Nanobody replacements against a BrnT family toxin

The target was a BrnT family toxin from Coraliomargarita sinensis.

Target sequence: MYGDYEWHEPKNTLNRKKHGIDFREAVSVFDDERVMFFHDEKHSTTEDRFYAVGRMANGEIITVRFTMRERVRIFGANKVRKHRKYYEGETAY

Starting nanobody, numbered sequentially along the chain: QVQLQESGGGLVQAGGSLRLSCAVSGISVSRAMLYWYRQAPGKQRELVAIIFIDGTIYYADSAKGRFTISRDNTKNTVYLQMDNLKPEDTAVYYCNAFRRGRSYWGQGTQVTVSS

Backbone model:
């Protein structure tokens, strides 16, 4: 538990191994003035799932995957090239 | 101190409408996640609608087409317009805000829909 965020610690351990991102650091995207939010229709089968695209305190642009419960429940965090492009805006040419 | 005060609940006949209000003090609604939950007796809390920090809006399936979430930054107030109400909408409705890593909850307002 970290502020009013929550997660399953084994999920955080796996995320660190697979993606090199700790959820404690990933949640800083919610403080980004330019954070973007999306509904994940593809993965919202039994519970609605969302993701935030934003810049971490260390400057990396990442995708944070979460659900809305009493707290904001984090279940994934990684870099996605497509989402980074959304965040940076599309550049003609 | 942050306070969320819900109002506008009550007893209404099926097919009727209610507008819930949530007056917020201590934080701005303009850079927060703002949402409504509801809880009926003996049931789990159910997400109804969200305005995300970037202004994106999401509605649960039970609310789509009937409910509208909005905010008024000048009055620092969040609204839930509920139309075509049904008995299964009977619940305590809670206004919620999440800002800068902190969650805030109102005390709830009762909505009762009679057939």
């Amino acid at each position: 538990m970290y502020g009013d965020y929550e997660w399953h610690e084994p999920k955080n351990t796996l995320n660190r191994k697979k993606h090199g991102i700790d959820f404690r650091e990933a949640v800083s995207v919610f403080d980004d003035e330019r954070v973007m939010f999306f509904h994940d229709e593809k993965h919202s089968t039994t519970e609605d799932r969302f993701y935030a695209v934003g810049r971490m305190a260390n400057g990396e642009i990442i995708t944070v995957r979460f659900t809305m419960r009493e707290r904001v429940r984090i279940f994934g965090a990684n870099k996605v090239r497509k989402h980074r492009k959304y965040y940076e805006g599309e550049t003609a040419y | 101190q942050v306070q969320l005060q819900e109002s506008g609940g009550g007893l209404v006949q099926a097919g009727g409408s209610l507008r819930l209000s949530c007056a917020v003090s201590g934080i701005s609604v303009s850079r927060a996640m703002l949402y409504w939950y509801r809880q009926a007796p003996g049931k789990q809390r159910e997400l109804v609608a969200i305005i995300f920090i970037d202004g994106t809006i999401y509605y649960a399936d039970s609310a789509k087409g009937r409910f509208t979430i909005s905010r008024d930054n000048t009055k620092n107030t969040v609204y839930l317009q509920m139309d075509n109400l049904k008995p299964e909408d009977t619940a305590v409705y809670y206004c919620n805000a999440f800002r800068r890593g902190r969650s805030y909850w109102g005390q709830g307002t009762q909505v009762t829909v009679s057939s």

Every structure and outcome here was computed rather than measured, so each verdict on binding is a prediction.

The first mutant, D54->N/F98->R, came out far behind its parent, the starting nanobody, in the prediction. In the parent, CDR2 residue D54 lay against target M36 and F37 and hydrogen-bonded to the F37 backbone, while CDR3 residue F98 rested on target D4, Y5 and V72. The mutant could not be placed reliably on the target. Arginine plausibly suited the partly hydrophobic site poorly, although its effect could not be separated from that of N54.

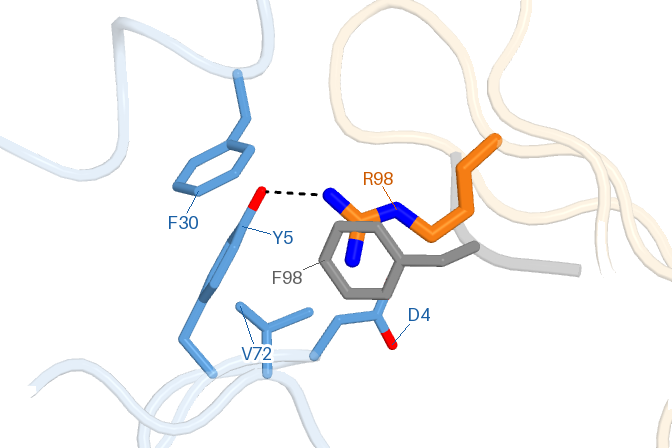
F98->R beside target D4, Y5, F30 and V72, with the old side chain in gray, the new one in orange and target residues in blue. Only one of the repeated predictions is pictured each time, with dashes for its possible hydrogen bonds; some don't hold up in repeat predictions, and the text doesn't count them.

With G101->T/R102->N, both in CDR3, the modelled interface deteriorated sharply. The backbone of G101 had hydrogen-bonded to that of target D4, and R102 had only grazed target G3 and D4. No dependable pose emerged. Glycine allows backbone angles that are difficult for threonine, so a disturbed loop shape was one possible cause.

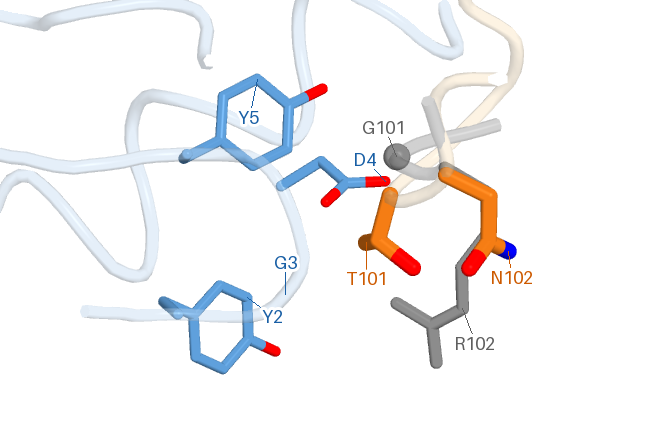
G101->T/R102->N with target Y2, G3, D4 and Y5.

Y35->Q/F52->Y fell far behind the parent in the prediction. Y35 in CDR1 had leaned on target M68, and F52 in CDR2 had nestled among target F37, F50 and F66. The mutant's placement was too uncertain to show new contacts. A tyrosine hydroxyl may have been costly to bury among phenylalanines, and glutamine offered a more polar partner for the methionine.

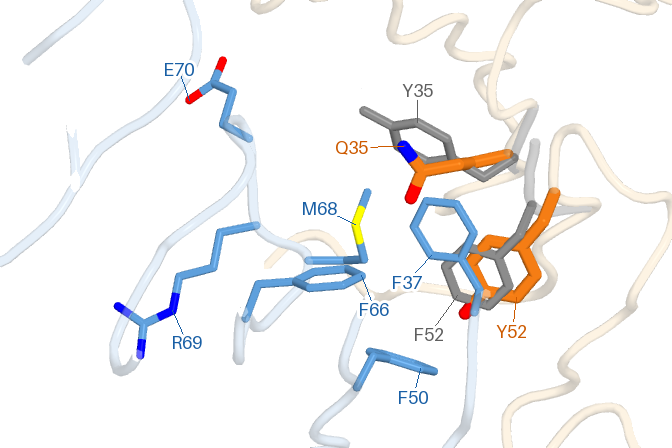
Y35->Q/F52->Y laid onto the parent's pose, with target F37, F50, F66, M68, R69 and E70.

The prediction also put Y58->N/G101->H far behind. In the parent, Y58 of CDR2 covered target H39, D48 and F50 and hydrogen-bonded to D48. The mutant had no trustworthy pose. Asparagine was probably too small to cover that patch, but the loss of the CDR3 glycine could have mattered as much.

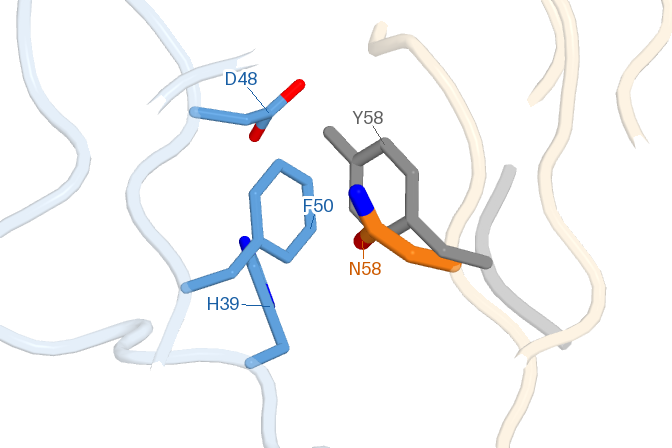
Y58->N with target H39, D48 and F50.

I50->W/R100->S brought a large deterioration of the modelled interface. Tryptophan in CDR2 still met target F50, and serine in CDR3 brushed target D31 as arginine had. Elsewhere, binder M33 left target M68 for F30 and F37, and binder L47 reached M68. Binder D54 lost target M36, and binder Y58 lost its hydrogen bond to target D48. The rearrangement suggested that the bulky indole crowded its neighbours, though it was not tested alone.

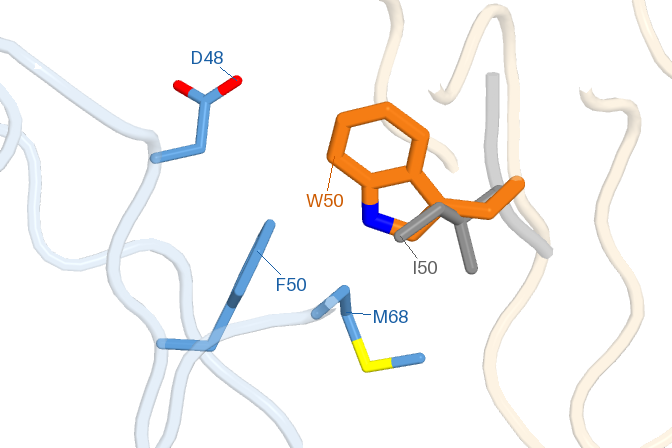
I50->W with target D48, F50 and M68.

R102->D/S103->A came out about level in the prediction, and the parent was kept. Like serine, A103 in CDR3 sat against target D4 and hydrogen-bonded to it through the binder backbone, so that bond needed no hydroxyl. D102 brought a negative charge close to the equally negative target D4. Either the repulsion was mild or the alanine offset it.

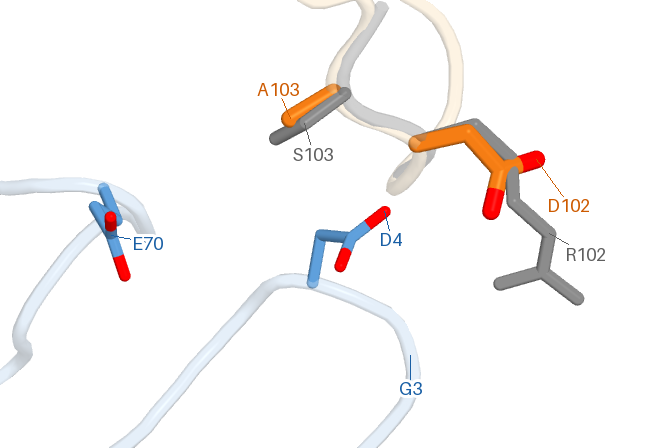
R102->D/S103->A with target G3, D4 and E70.

For F98->N/R102->H, the prediction fell far behind the parent's. The contacts of F98 with target D4, Y5 and V72 could not be followed into the mutant, whose position was unresolved. Because R102 had been peripheral and had just been exchanged without net cost, trading the aromatic ring for a small polar amide seemed the likelier cause.

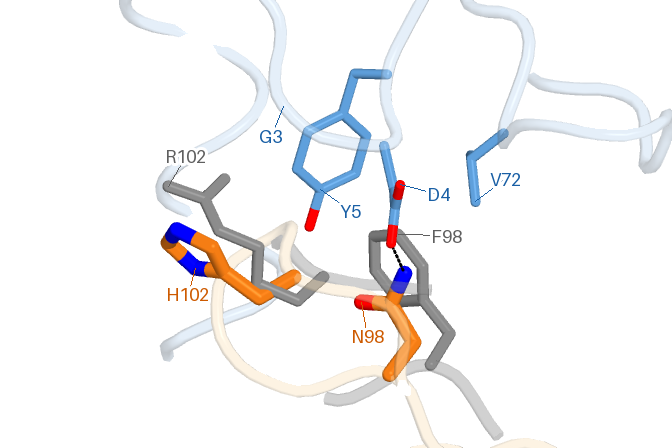
F98->N/R102->H with target G3, D4, Y5 and V72.

The modelled interface deteriorated with R31->Y/S103->G. R31 in CDR1 had skimmed target E33, whereas tyrosine found no lasting partner. G103 retained the backbone hydrogen bond to target D4 but no longer packed against it. Alanine had preserved both interactions, suggesting some value in even a small side chain there, although removing a positive charge near target E33 may also have contributed.

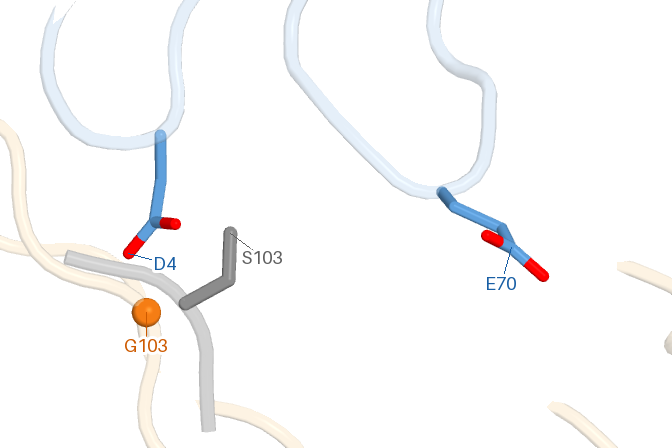
S103->G with target D4 and E70.

F52->N/T56->K, both in CDR2, finished far behind in the prediction. Where F52 had fitted among target F37, F50 and F66, asparagine only grazed F37, F38 and H39. K56 lost the faint contact that threonine had made with target F37. The nanobody shifted, bringing its M33, L47 and F98 against target F50, D48 and F30, respectively. Binder I53 parted from target V35, and binder D54 lost both target M36 and its hydrogen bond to the F37 backbone. This was consistent with F52 anchoring the loop.

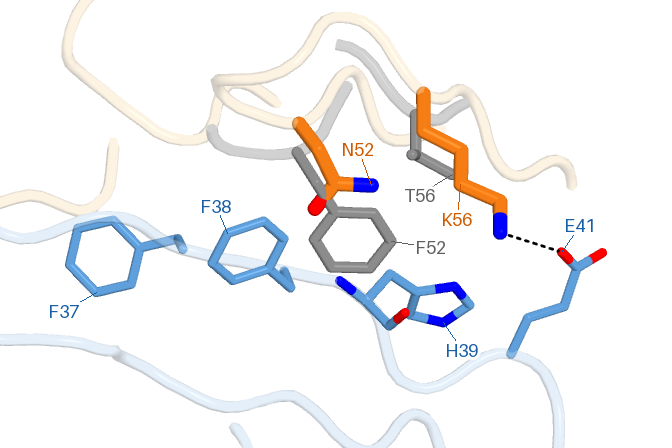
F52->N/T56->K with the parent laid onto the mutant's pose, beside target F37, F38, H39 and E41.

After F52->L/G101->S, the modelled interface deteriorated severely, and no reliable arrangement of the complex was found. Leucine remained hydrophobic but lacked the flat ring that had met the target's phenylalanines. Serine added a side chain where the binder backbone had paired with target D4. Either replacement could have been responsible.

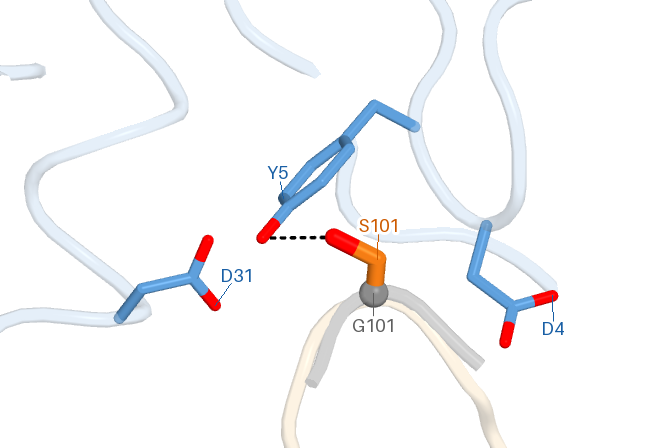
G101->S with target D4, Y5 and D31.

R31->H/F52->Y likewise landed far behind in the prediction, without a credible pose. R31 had made only a glancing contact with target E33, while F52 had engaged target F37, F50 and F66. Tyrosine at 52 had now fared badly alongside different replacements, strengthening the inference that this hydrophobic cluster disfavored a hydroxyl.

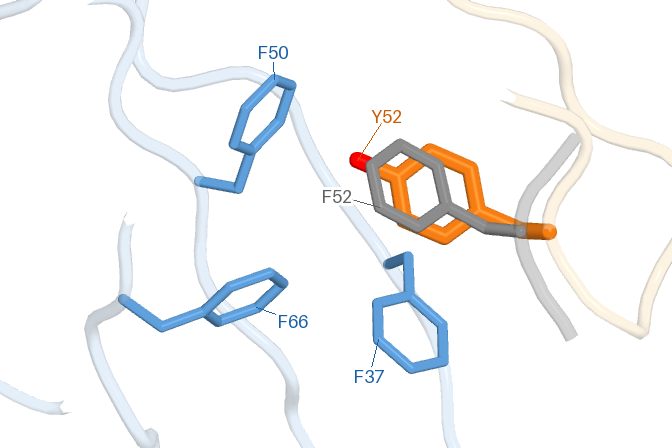
F52->Y laid onto the parent's pose, with target F37, F50 and F66.

F98->L/R102->Q came out behind the parent in the prediction. Leucine held on to target Y5 but lost D4 and V72, and Q102 stayed at the fringe of target D4. Binder L47 gained contact with target M68 and binder S103 added a hydrogen bond to D4, but framework residue W105 came away from target E70. Leucine appeared to fill only part of the space that phenylalanine had occupied.

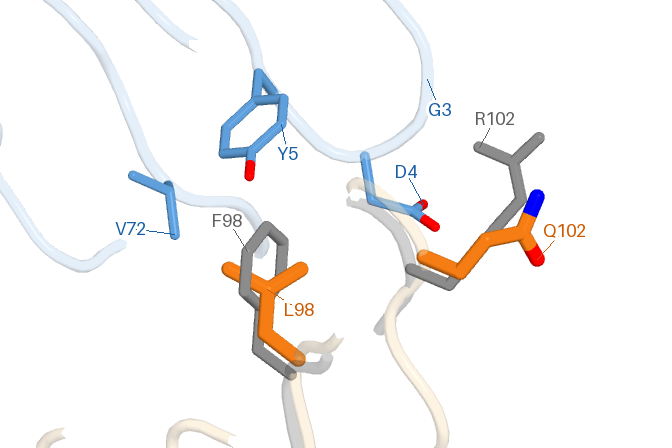
F98->L/R102->Q with target G3, D4, Y5 and V72.

With R31->T/F98->W, the modelled interface deteriorated greatly. Tryptophan retained phenylalanine's partners, target D4, Y5 and V72, while T31 lacked arginine's light contact with target E33. Binder I53 lost target V35, and binder W105 lost target E70. The larger ring may have kept the nanobody from seating closely, but these modest changes did not fully explain the size of the drop.

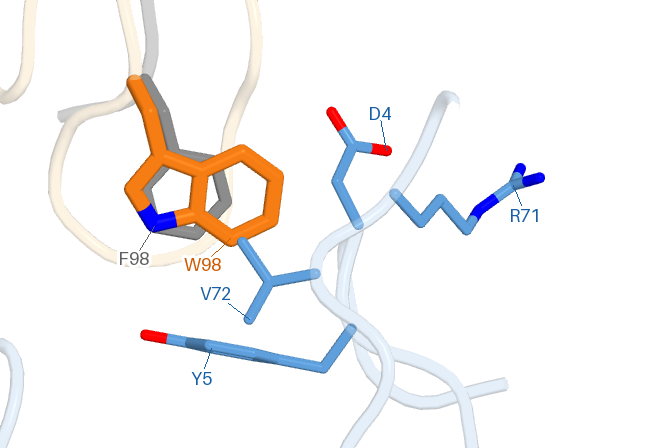
F98->W with target D4, Y5, R71 and V72.

Y58->F/R100->F came out ahead in the prediction and became the parent. F58 still covered target H39, D48 and F50, although the hydrogen bond to D48 went with the hydroxyl. F100 settled against target D31, which arginine had scarcely reached, and binder R31 formed a salt bridge with target E33. The ring at 58 thus seemed more important than its hydrogen bond, but the gain could not be assigned to either replacement alone.

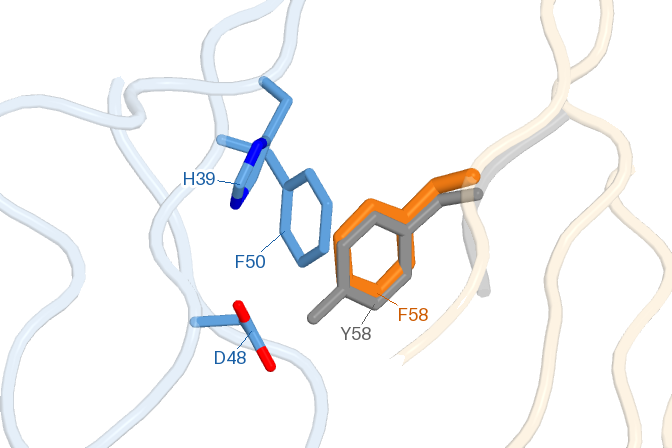
Y58->F with target H39, D48 and F50.

Against this new parent, F58->P/S103->N fell behind in the prediction. Proline touched target H39 and F50 but not D48. N103 preserved serine's interactions with target D4 and added a hydrogen bond to the backbone of target E70. Meanwhile, binder I50, I53 and D54 lost target F50, V35 and M36, respectively. Proline, with its constrained backbone, may have distorted CDR2 enough to outweigh the added bond.

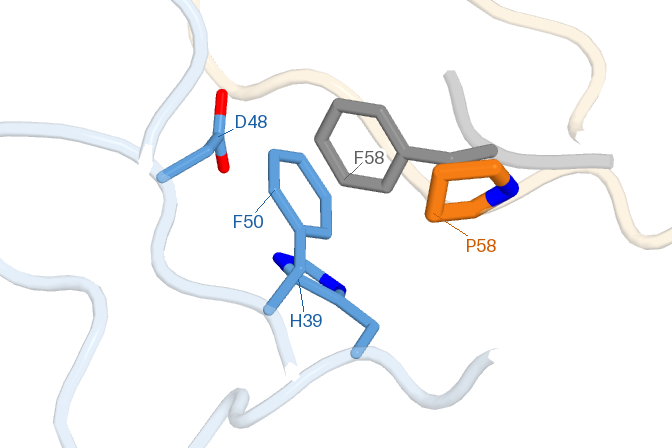
F58->P with target H39, D48 and F50.

The modelled interface improved with Y35->L/F58->W, and both replacements were carried forward alongside F100. L35 lay against target M68 as tyrosine had, showing that this contact did not require a ring. W58 kept target H39, D48 and F50, and binder R31 gained a hydrogen bond to the backbone of target E33. The broader indole may have covered its patch more fully, or leucine may have fitted the flexible methionine better. The contacts did not distinguish these explanations.

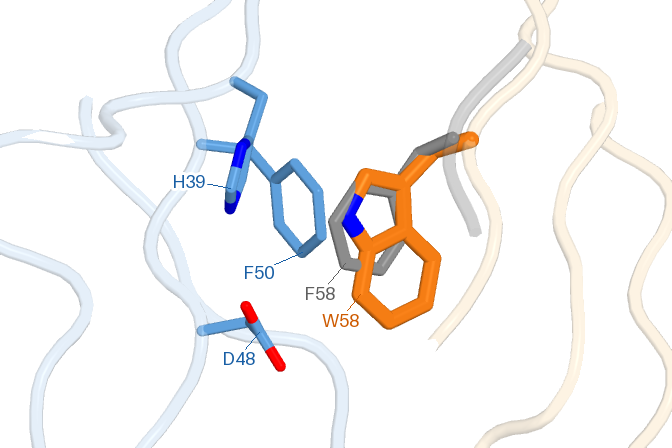
F58->W with target H39, D48 and F50.

F98->V/F100->P trailed the updated parent by a wide margin in the prediction. The replaced rings had rested on target D4, Y5 and V72 and on target D31, respectively, and the mutant could not be positioned with confidence. Valine was probably too short to stand in for F98, and proline may also have reshaped CDR3.

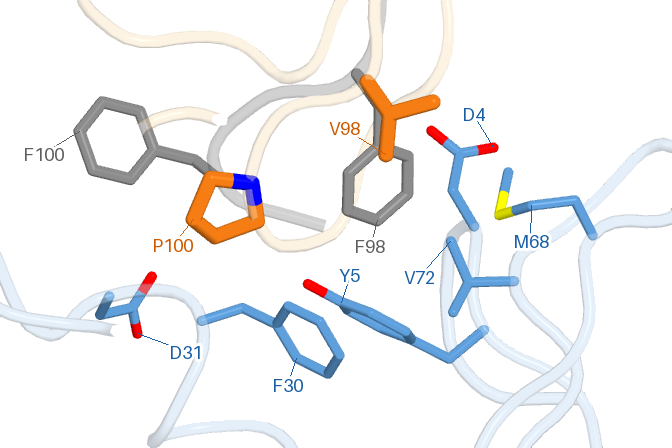
F98->V/F100->P with target D4, Y5, F30, D31, M68 and V72.

R31->K/G101->R came out far behind the parent in the prediction. K31 lost arginine's hydrogen bond to the target E33 backbone and made no stable contact. R101 kept the backbone pairing with target D4 and added a hydrogen bond to target Y2, packing against Y5 and a salt bridge with D31. These gains did not explain the outcome. Loop strain from replacing glycine, or the loss at position 31, might have outweighed them.

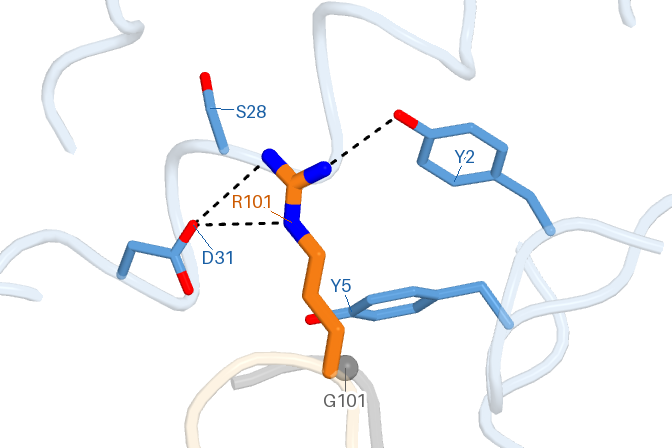
G101->R with target Y2, Y5, S28 and D31.

The best design overall carried Y35->L/Y58->W/R100->F. It came out ahead of the starting nanobody, and its interface was predicted with confidence.

Final sequence: QVQLQESGGGLVQAGGSLRLSCAVSGISVSRAMLLWYRQAPGKQRELVAIIFIDGTIWYADSAKGRFTISRDNTKNTVYLQMDNLKPEDTAVYYCNAFRFGRSYWGQGTQVTVSS

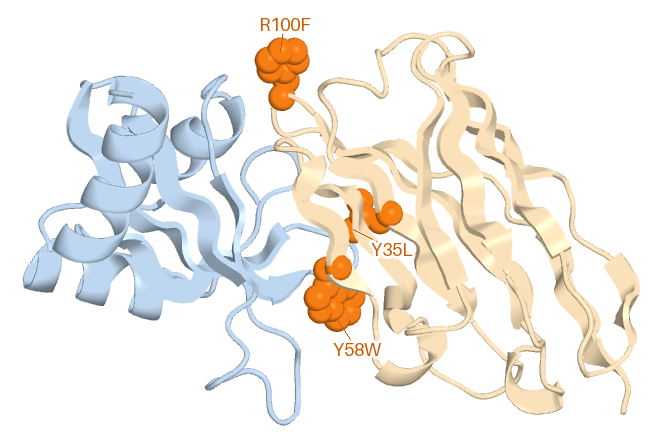
The whole final complex, with the target in pale blue, the nanobody in pale orange and the side chains that differ from the start as orange spheres.

Against this target, the predictions favored well-fitted hydrophobic side chains supported by backbone hydrogen bonds. In CDR2, that meant phenylalanine at 52 among target F37, F50 and F66, and an aromatic ring at 58, tryptophan in the best design, over target H39, D48 and F50. Binder I50 and I53 extended the packing, and D54 bonded to the target F37 backbone. In CDR3, the favored residues were phenylalanine at 98 against target D4, Y5 and V72, phenylalanine at 100 against D31, and glycine at 101 and serine or alanine at 103 beside D4. Binder M33, L35 and L47 gave target M68 nonpolar surroundings. Arginines at 31 and 45 engaged target E33 and E70, while binder Y37 bonded to the target R69 backbone and W105 rested on E70.

The predictions disfavored mutants with a hydroxyl or a smaller side chain at 52, any tested departure from F98, G101 or R31, tryptophan at 50, or asparagine or proline at 58. Extra polar contacts did not ensure better predicted binding. Because every replacement was made in a pair, these preferences for individual positions remained inferences.